# Substitutions in a minibinder against an OsmC family peroxiredoxin

The starting design was an 88-residue helical minibinder, modelled against an OsmC family peroxiredoxin from Alphaproteobacteria. All structures and binding effects described here were predicted by computation, with no experimental measurements behind them.

Target sequence: MTKSNDDGAPRPQALVAGDLDDAGALNGRAGASEFSIGGGRAAGANPYELLSASLAACTAMTIRFQARRRKFPLSHVEVAVSYHHGGDGGRDSFERSITLEGNLGDDERAQLMQAANMCPVGRTLGLSADIRTNDNVSGGPAASYDDDLSELSIPNIDPD

Starting binder sequence: SRERERRRRERRERRARMSKAELQELLKEIARRYLTDPNEIAQMDAVIDNMTEKELDEDAEFAEDLLDEGAPNDATFFFQFLIVEYTQ

Predicted structure:
């Protein structure tokens, strides 16, 4: 079933929101899951932890799908991901550590490890993606308050 | 469960009577329940058009099992995984 807004537009996969003066964490949603980011509470996840969790989840799900699809006797999978910032001139990197448990032969184990390389999130992280930004401005008097004033308020070359 | 196994058997028997073209359309219909991105839909259509009968049998069986389990997030991700597998 496709999830859509009232106007037929697809709902965003994730939303993170919070007030400026909120001493708590930002409140996040990914699909049906809720989580916290930052704040004064006991540690909410940071964005790089969420990114690493996404890669770990994608990898584990892909391995589980392959095992079910091929009927390999996988009983347990663990994926640990570490993210490393690149130094000067270096690329950022992810390191995955995968544990496969079950009565698996060498060929079955090799096929499950190869499935990790078919993870869609891993493919996305390995490619450049477009990030497009829109200002989601609500209508009403404040939002349409004097577009000429807004243009005059736009910094020009000599604001200082 | 006994009801779930009966439904799985019935689906397998129905698929066994389908032509390759019918299996392709079945898998495309299931995929369209979960994929909403037009690019993913087009990629999935192309992948399915080029599947062998063995691939169709396996993936249609798995897709119908996911549909019967009522796991829409898993089903969406499965089709996204298939796109990567067949296009890498």
């Amino acid at each position: 079933m496709t999830k859509s807004n009232d106007d037929g537009a697809p709902r965003p996969q994730a939303l993170v929101a919070g007030d400026l003066d909120d001493a708590g964490a930002l409140n996040g949603r990914a699909g049906a899951s809720e989580f916290s980011i930052g704040g004064g509470r006991a540690a909410g996840a940071n964005p790089y932890e969420l990114l690493s969790a996404s890669l770990a989840a994608c990898t584990a799900m892909t391995i589980r799908f392959q095992a079910r699809r091929r009927k390999f006797p996988l009983s347990h999978v663990e994926v640990a991901v570490s993210y490393h910032h690149g130094g000067d001139g270096g690329r950022d990197s992810f390191e995955r550590s995968i544990t496969l448990e079950g009565n698996l032969g060498d060929d079955e184990r090799a096929q499950l490890m190869q499935a990790a390389n078919m993870c869609p999130v891993g493919r996305t992280l390995g490619l450049s993606a477009d990030i497009r930004t829109n200002d989601n401005v609500s209508g009403g008097p404040a939002a349409s308050y004097d577009d000429d004033l807004s243009e005059l308020s736009i910094p020009n070359i000599d604001p200082d | 469960s006994r009801e779930r196994e009966r439904r799985r058997r019935e689906r397998r028997e129905r698929r066994a009577r389908m032509s390759k073209a019918e299996l392709q359309e079945l898998l495309k219909e299931i995929a369209r329940r979960y994929l909403t991105d037009p690019n993913e839909i087009a990629q999935m259509d192309a992948v399915i058009d080029n599947m062998t009968e063995k691939e169709l049998d396996e993936d249609a069986e798995f897709a119908e099992d996911l549909l019967d389990e009522g796991a829409p997030n898993d089903a969406t991700f499965f089709f996204q995984f298939l796109i990567v597998e067949y296009t890498q």

The binder sat mainly on a helical face of the target, using its fourth and fifth helices. From helix 5, F77, F78, F81 and V84 covered a largely nonpolar patch made of target C58, M61, T62, F65, M118 and P120. From helix 4, F62 lay against target F65, R68 and R69. Binder E58, D59, E69 and E85 formed salt bridges with the target's run of arginines, R68 to R70, while binder T87 hydrogen-bonded to target R123.

## F77Y

Predicted binding was essentially unchanged by F77Y. Both rings reached from helix 5 to target C58, M61, F65 and P120, so the added hydroxyl brought no evident benefit. Elsewhere, binder E61 paired with target K71 and binder F81 reached target P120, but the starting sequence remained the working design.

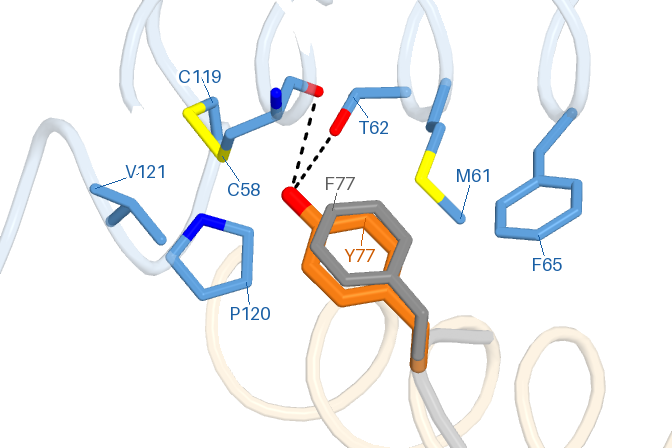
F77Y beside target C58, M61, F65 and P120, with the old side chain gray, the new one orange and target residues blue. Throughout, dashed lines are the polar contacts of just the one model drawn; a bond that most other predictions lack is treated as absent in the text.

## Y34F

The Y34F design scored about level with the start and was not kept. Y34, in helix 2, only grazed target M1, and phenylalanine made no lasting contact, suggesting that the hydroxyl mattered little to the interface.

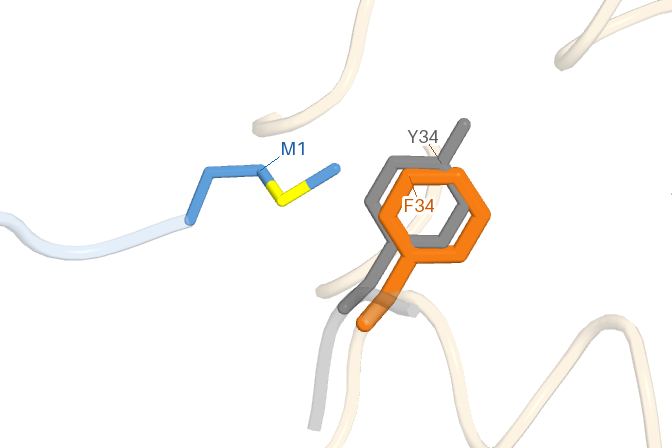
Y34F near target M1.

## F78L

F78L made no real difference to predicted binding, and phenylalanine stayed. The ring in helix 5 had rested against target F65, which the smaller leucine only brushed. Either that packing was dispensable or a new hydrogen bond from binder Y86 to target R69 offset its loss.

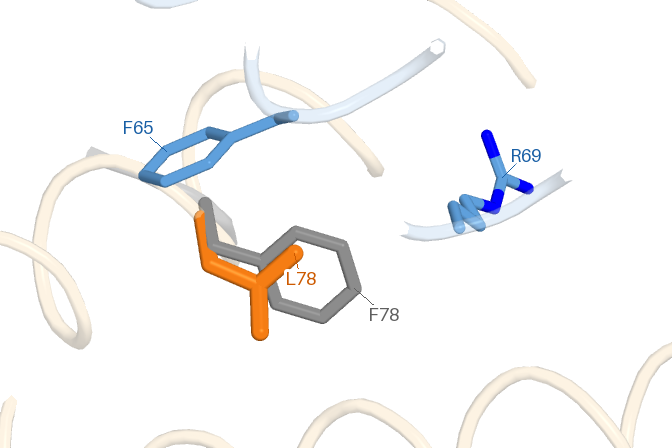
F78L with target F65 and R69.

## L66M

With L66M, the score was again comparable, and the substitution was dropped. This helix 4 position lay at the fringe of the interface, where a glancing contact with target R68 gave way to an equally faint one with F65.

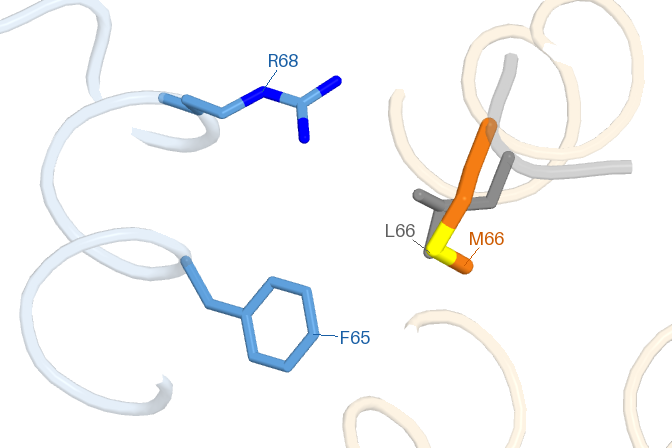
L66M with target F65 and R68.

## E85N

Predicted binding was weaker with E85N, so glutamate was retained. From helix 5, E85 had formed salt bridges with target R69 and R70 while leaning against M118. The shorter, neutral asparagine stayed against M118 and hydrogen-bonded to its backbone, but lost the salt bridges.

Binder V84 also lost touch with target M118, and binder T87 lost its bond to target R123. Gains at binder E61 and F81 did not compensate. Glutamate's charge and reach probably helped secure this end of the helix.

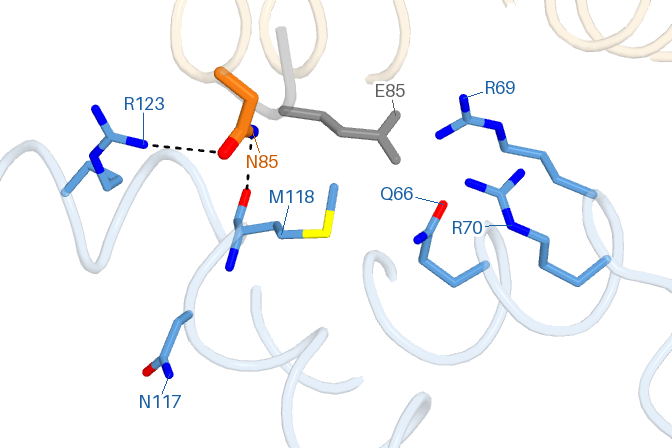
E85N among target R69, R70, M118 and R123.

## F81Y

F81Y tied with the working design and was set aside. Tyrosine preserved this helix 5 position's contacts with target T62 and M118, reached P120, and hydrogen-bonded to Q66 and R69. Polar groups must give up water to form such bonds, which may explain why they brought no net gain.

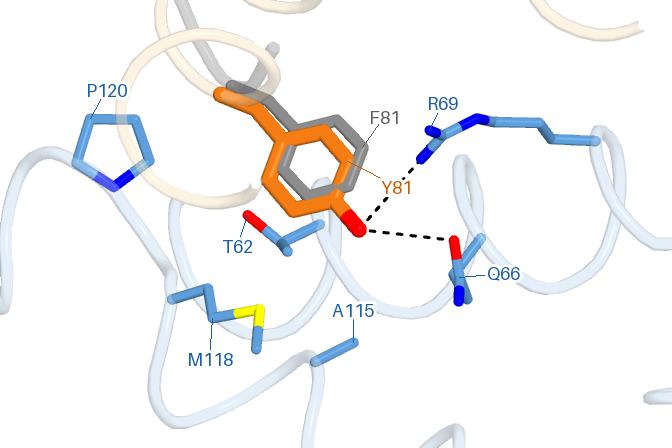
F81Y with target T62, Q66, R69, M118 and P120.

## E69D

Predicted binding held steady with E69D, which was not adopted. Both acids formed a salt bridge from helix 4 to target R68, whose long, flexible side chain could presumably accommodate a shorter partner.

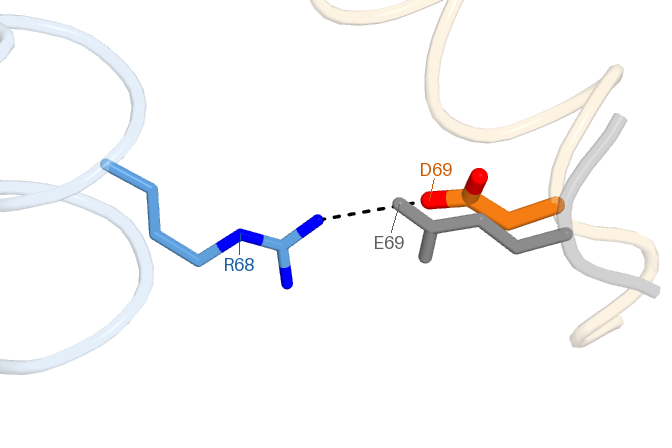
E69D opposite target R68.

## F81M

The F81M design scored above the start and became the working design. Methionine kept the contacts with target T62 and M118 and added F65. Its flexible, unbranched chain probably followed this nonpolar surface more closely than a rigid ring could.

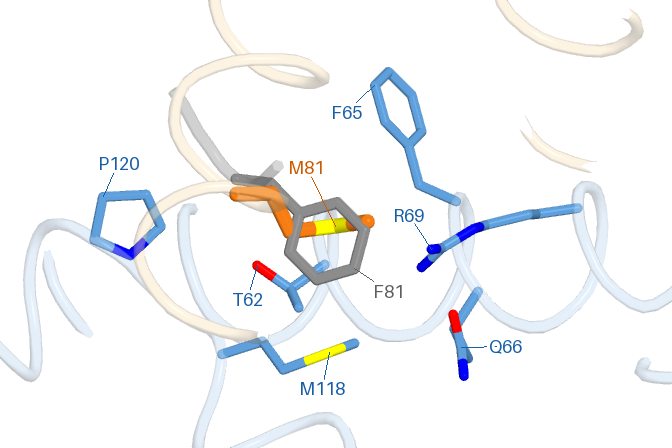
F81M among target T62, F65, M118 and P120.

## D59N

Adding D59N made predicted binding stronger, and it was carried forward with F81M. In helix 4, a salt bridge to target R69 became a neutral hydrogen bond to the same residue.

That change alone does not explain the gain. One possibility is that removing a charge eased repulsion with nearby binder acids such as E58 and E85, while preserving a polar partner for the arginine.

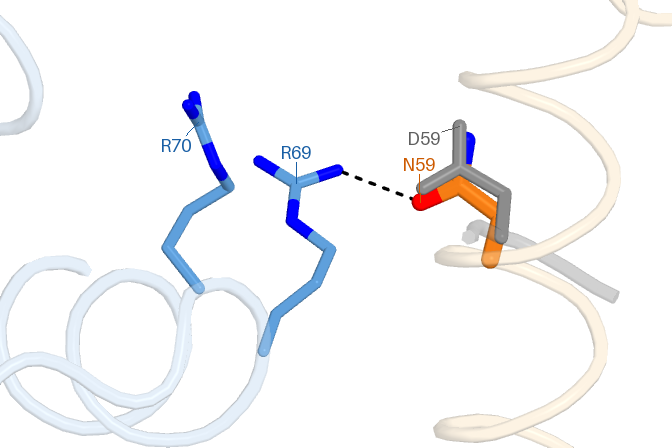
D59N beside target R69 and R70.

## M81L

M81L was inferior to the working design by the score, so methionine stayed. Leucine touched target T62, F65 and M118, as methionine had, and P120 as well, so no lost contact accounted for the decline. Its shorter, branched shape may have fitted less comfortably despite being similarly nonpolar.

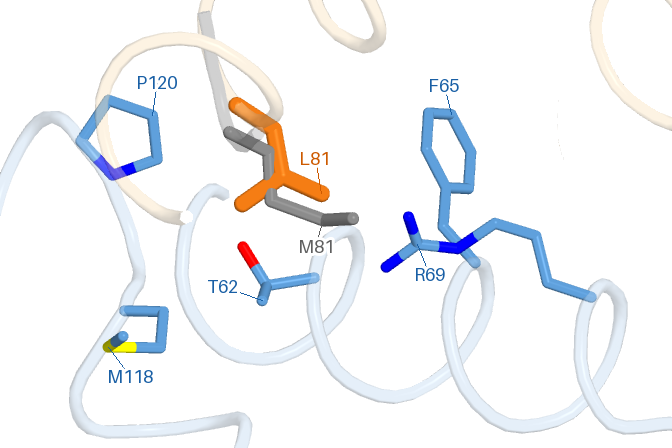
M81L with target T62, F65, M118 and P120.

## V84F

Predicted binding was far weaker after V84F, and the substitution was discarded. Valine, late in helix 5, had nestled against target M118, P120 and R123, whereas phenylalanine retained only P120.

Binder M81 also lost target M118, and the hydrogen bond to target R123 passed from binder T87 to Q88. The ring was probably too bulky for the space and displaced its neighbours.

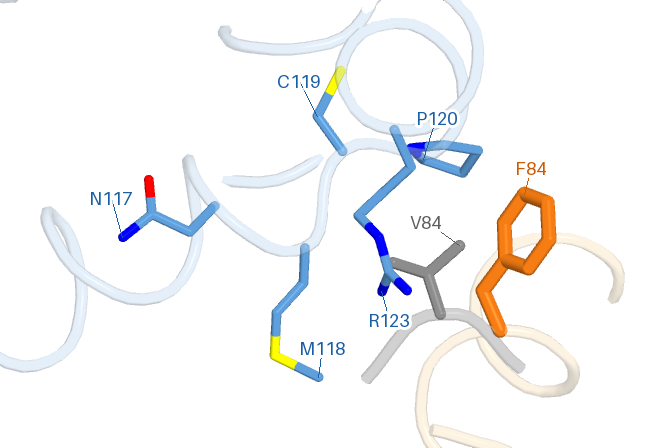
V84F with target M118, P120 and R123.

## F78W

F78W scored on a par with the working design and was not taken forward. In the working design, F78 touched target F65 and R69. Tryptophan kept only F65, while binder M81 gained target P120. Together with F78L, this suggested that position 78 tolerated quite different hydrophobic sizes.

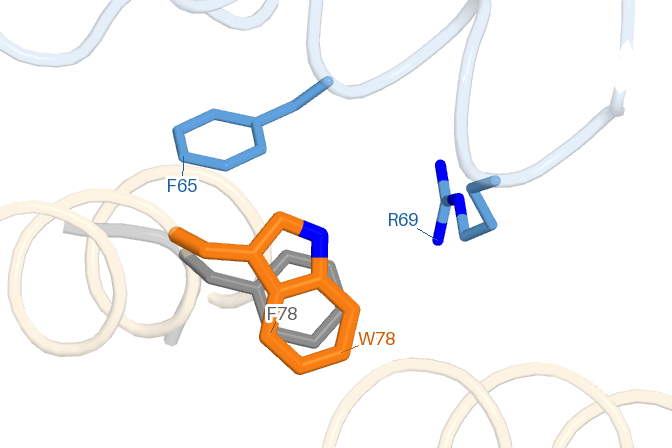
F78W with target F65 and R69.

## F77L

F77L was superior by the score and joined D59N and F81M in the working design. Leucine retained target C58, M61, F65 and P120, giving up a contact with T62 that phenylalanine had made in this background. No new partner explained the gain, though a compact aliphatic group may have settled into the patch with less crowding.

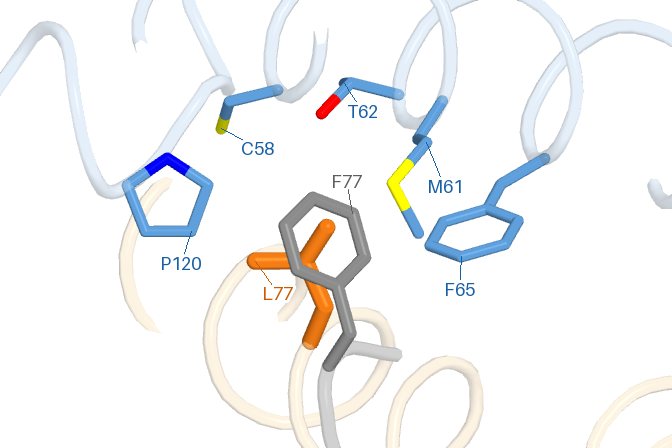
F77L among target C58, M61, T62, F65 and P120.

## Q43E

Q43E left predicted binding about where it was and was not retained. Neither side chain made a persistent target contact from helix 3, so the added charge had no direct partner there.

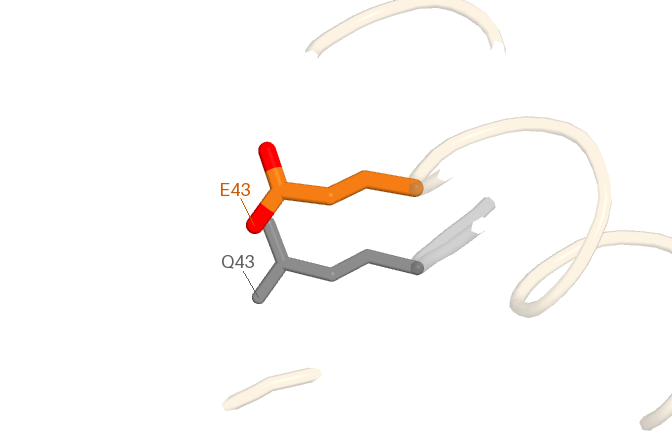
Q43E, with no target residue close enough to be drawn.

## L67E

The score hardly moved with L67E, and leucine stayed. Neither residue at this helix 4 position engaged the target steadily. A hydrogen bond appeared between the backbone of binder V84 and target R123, without a discernible benefit.

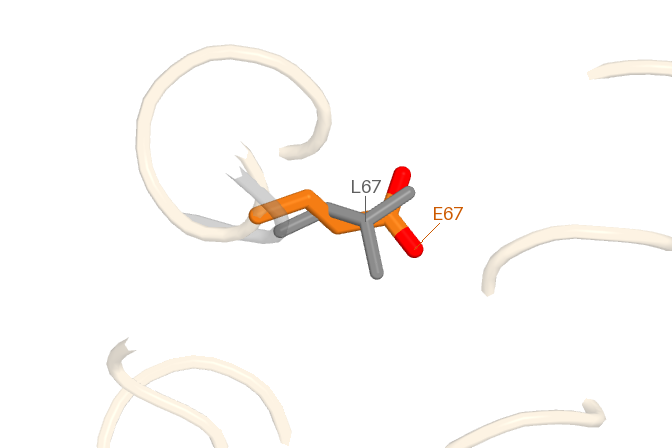
L67E, with no target residue within drawing range.

## L77Y

The L77Y design scored below the working design, which kept leucine. Tyrosine preserved all of leucine's partners, added packing against target T62, and hydrogen-bonded to T62 and the backbone of C58. Those bonds apparently did not repay the cost of fitting a larger, more polar group. This agreed with the earlier designs, in which tyrosine matched phenylalanine and leucine surpassed phenylalanine.

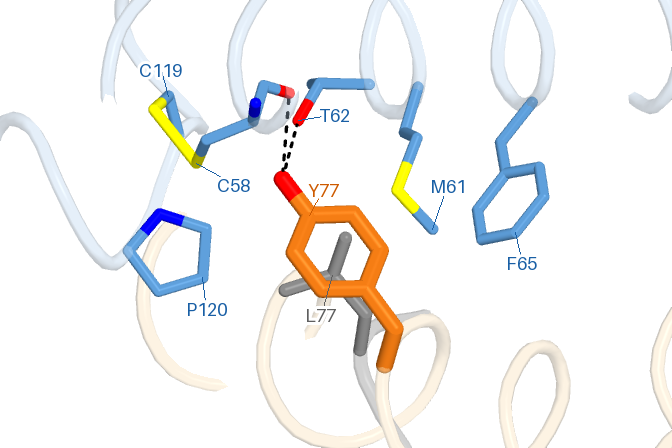
L77Y among target C58, M61, T62, F65 and P120.

## L77I

Predicted binding with L77I was similar to that with leucine, so the working design stood. Isoleucine lost target C58 but kept M61, F65 and P120. A medium-sized aliphatic side chain therefore seemed to matter more than its exact branching.

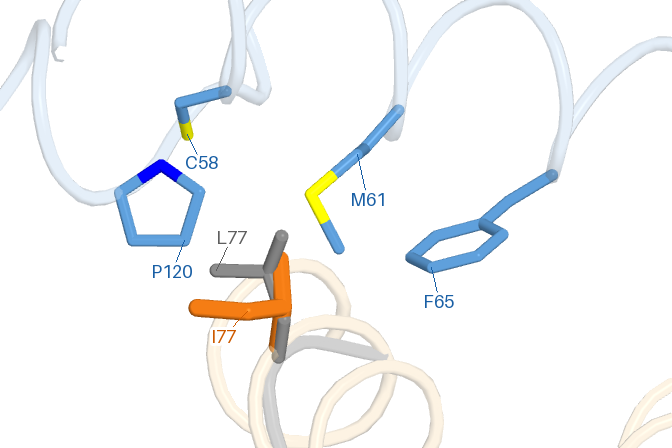
L77I with target C58, M61, F65 and P120.

## The final design

The best design overall was D59N+F77L+F81M. It scored far above the start, and its interface was predicted with confidence.

Final binder sequence: SRERERRRRERRERRARMSKAELQELLKEIARRYLTDPNEIAQMDAVIDNMTEKELDENAEFAEDLLDEGAPNDATLFFQMLIVEYTQ

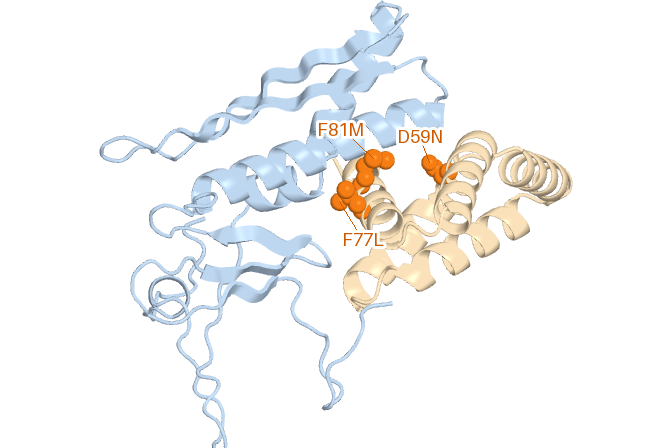
The final complex, with the target pale blue, the binder pale orange and the side chains changed from the start shown as orange spheres.

## What this target wants from a binder

The predictions favored well-fitted, nonaromatic side chains along the helix 5 face covering target M61, T62, F65, M118 and P120. That meant leucine or isoleucine at binder position 77, methionine at 81 and the small valine at 84. Position 78 was more permissive. Binder F62 also lay against target F65, R68 and R69, but was never varied.

Around that patch, the models favored glutamate at binder position 85 for target R69 and R70, and neutral asparagine at 59 for R69. Either acid served at binder position 69, opposite target R68. Binder E58, E61 and T87 supplied further polar contacts whose importance was not tested directly.

The predictions argued against a bulky ring at 84, asparagine at 85, leucine or the tested aromatics at 81, and phenylalanine or tyrosine at 77. Substitutions at the fringe or away from the target did little, and extra hydrogen bonds were no guarantee of stronger predicted binding.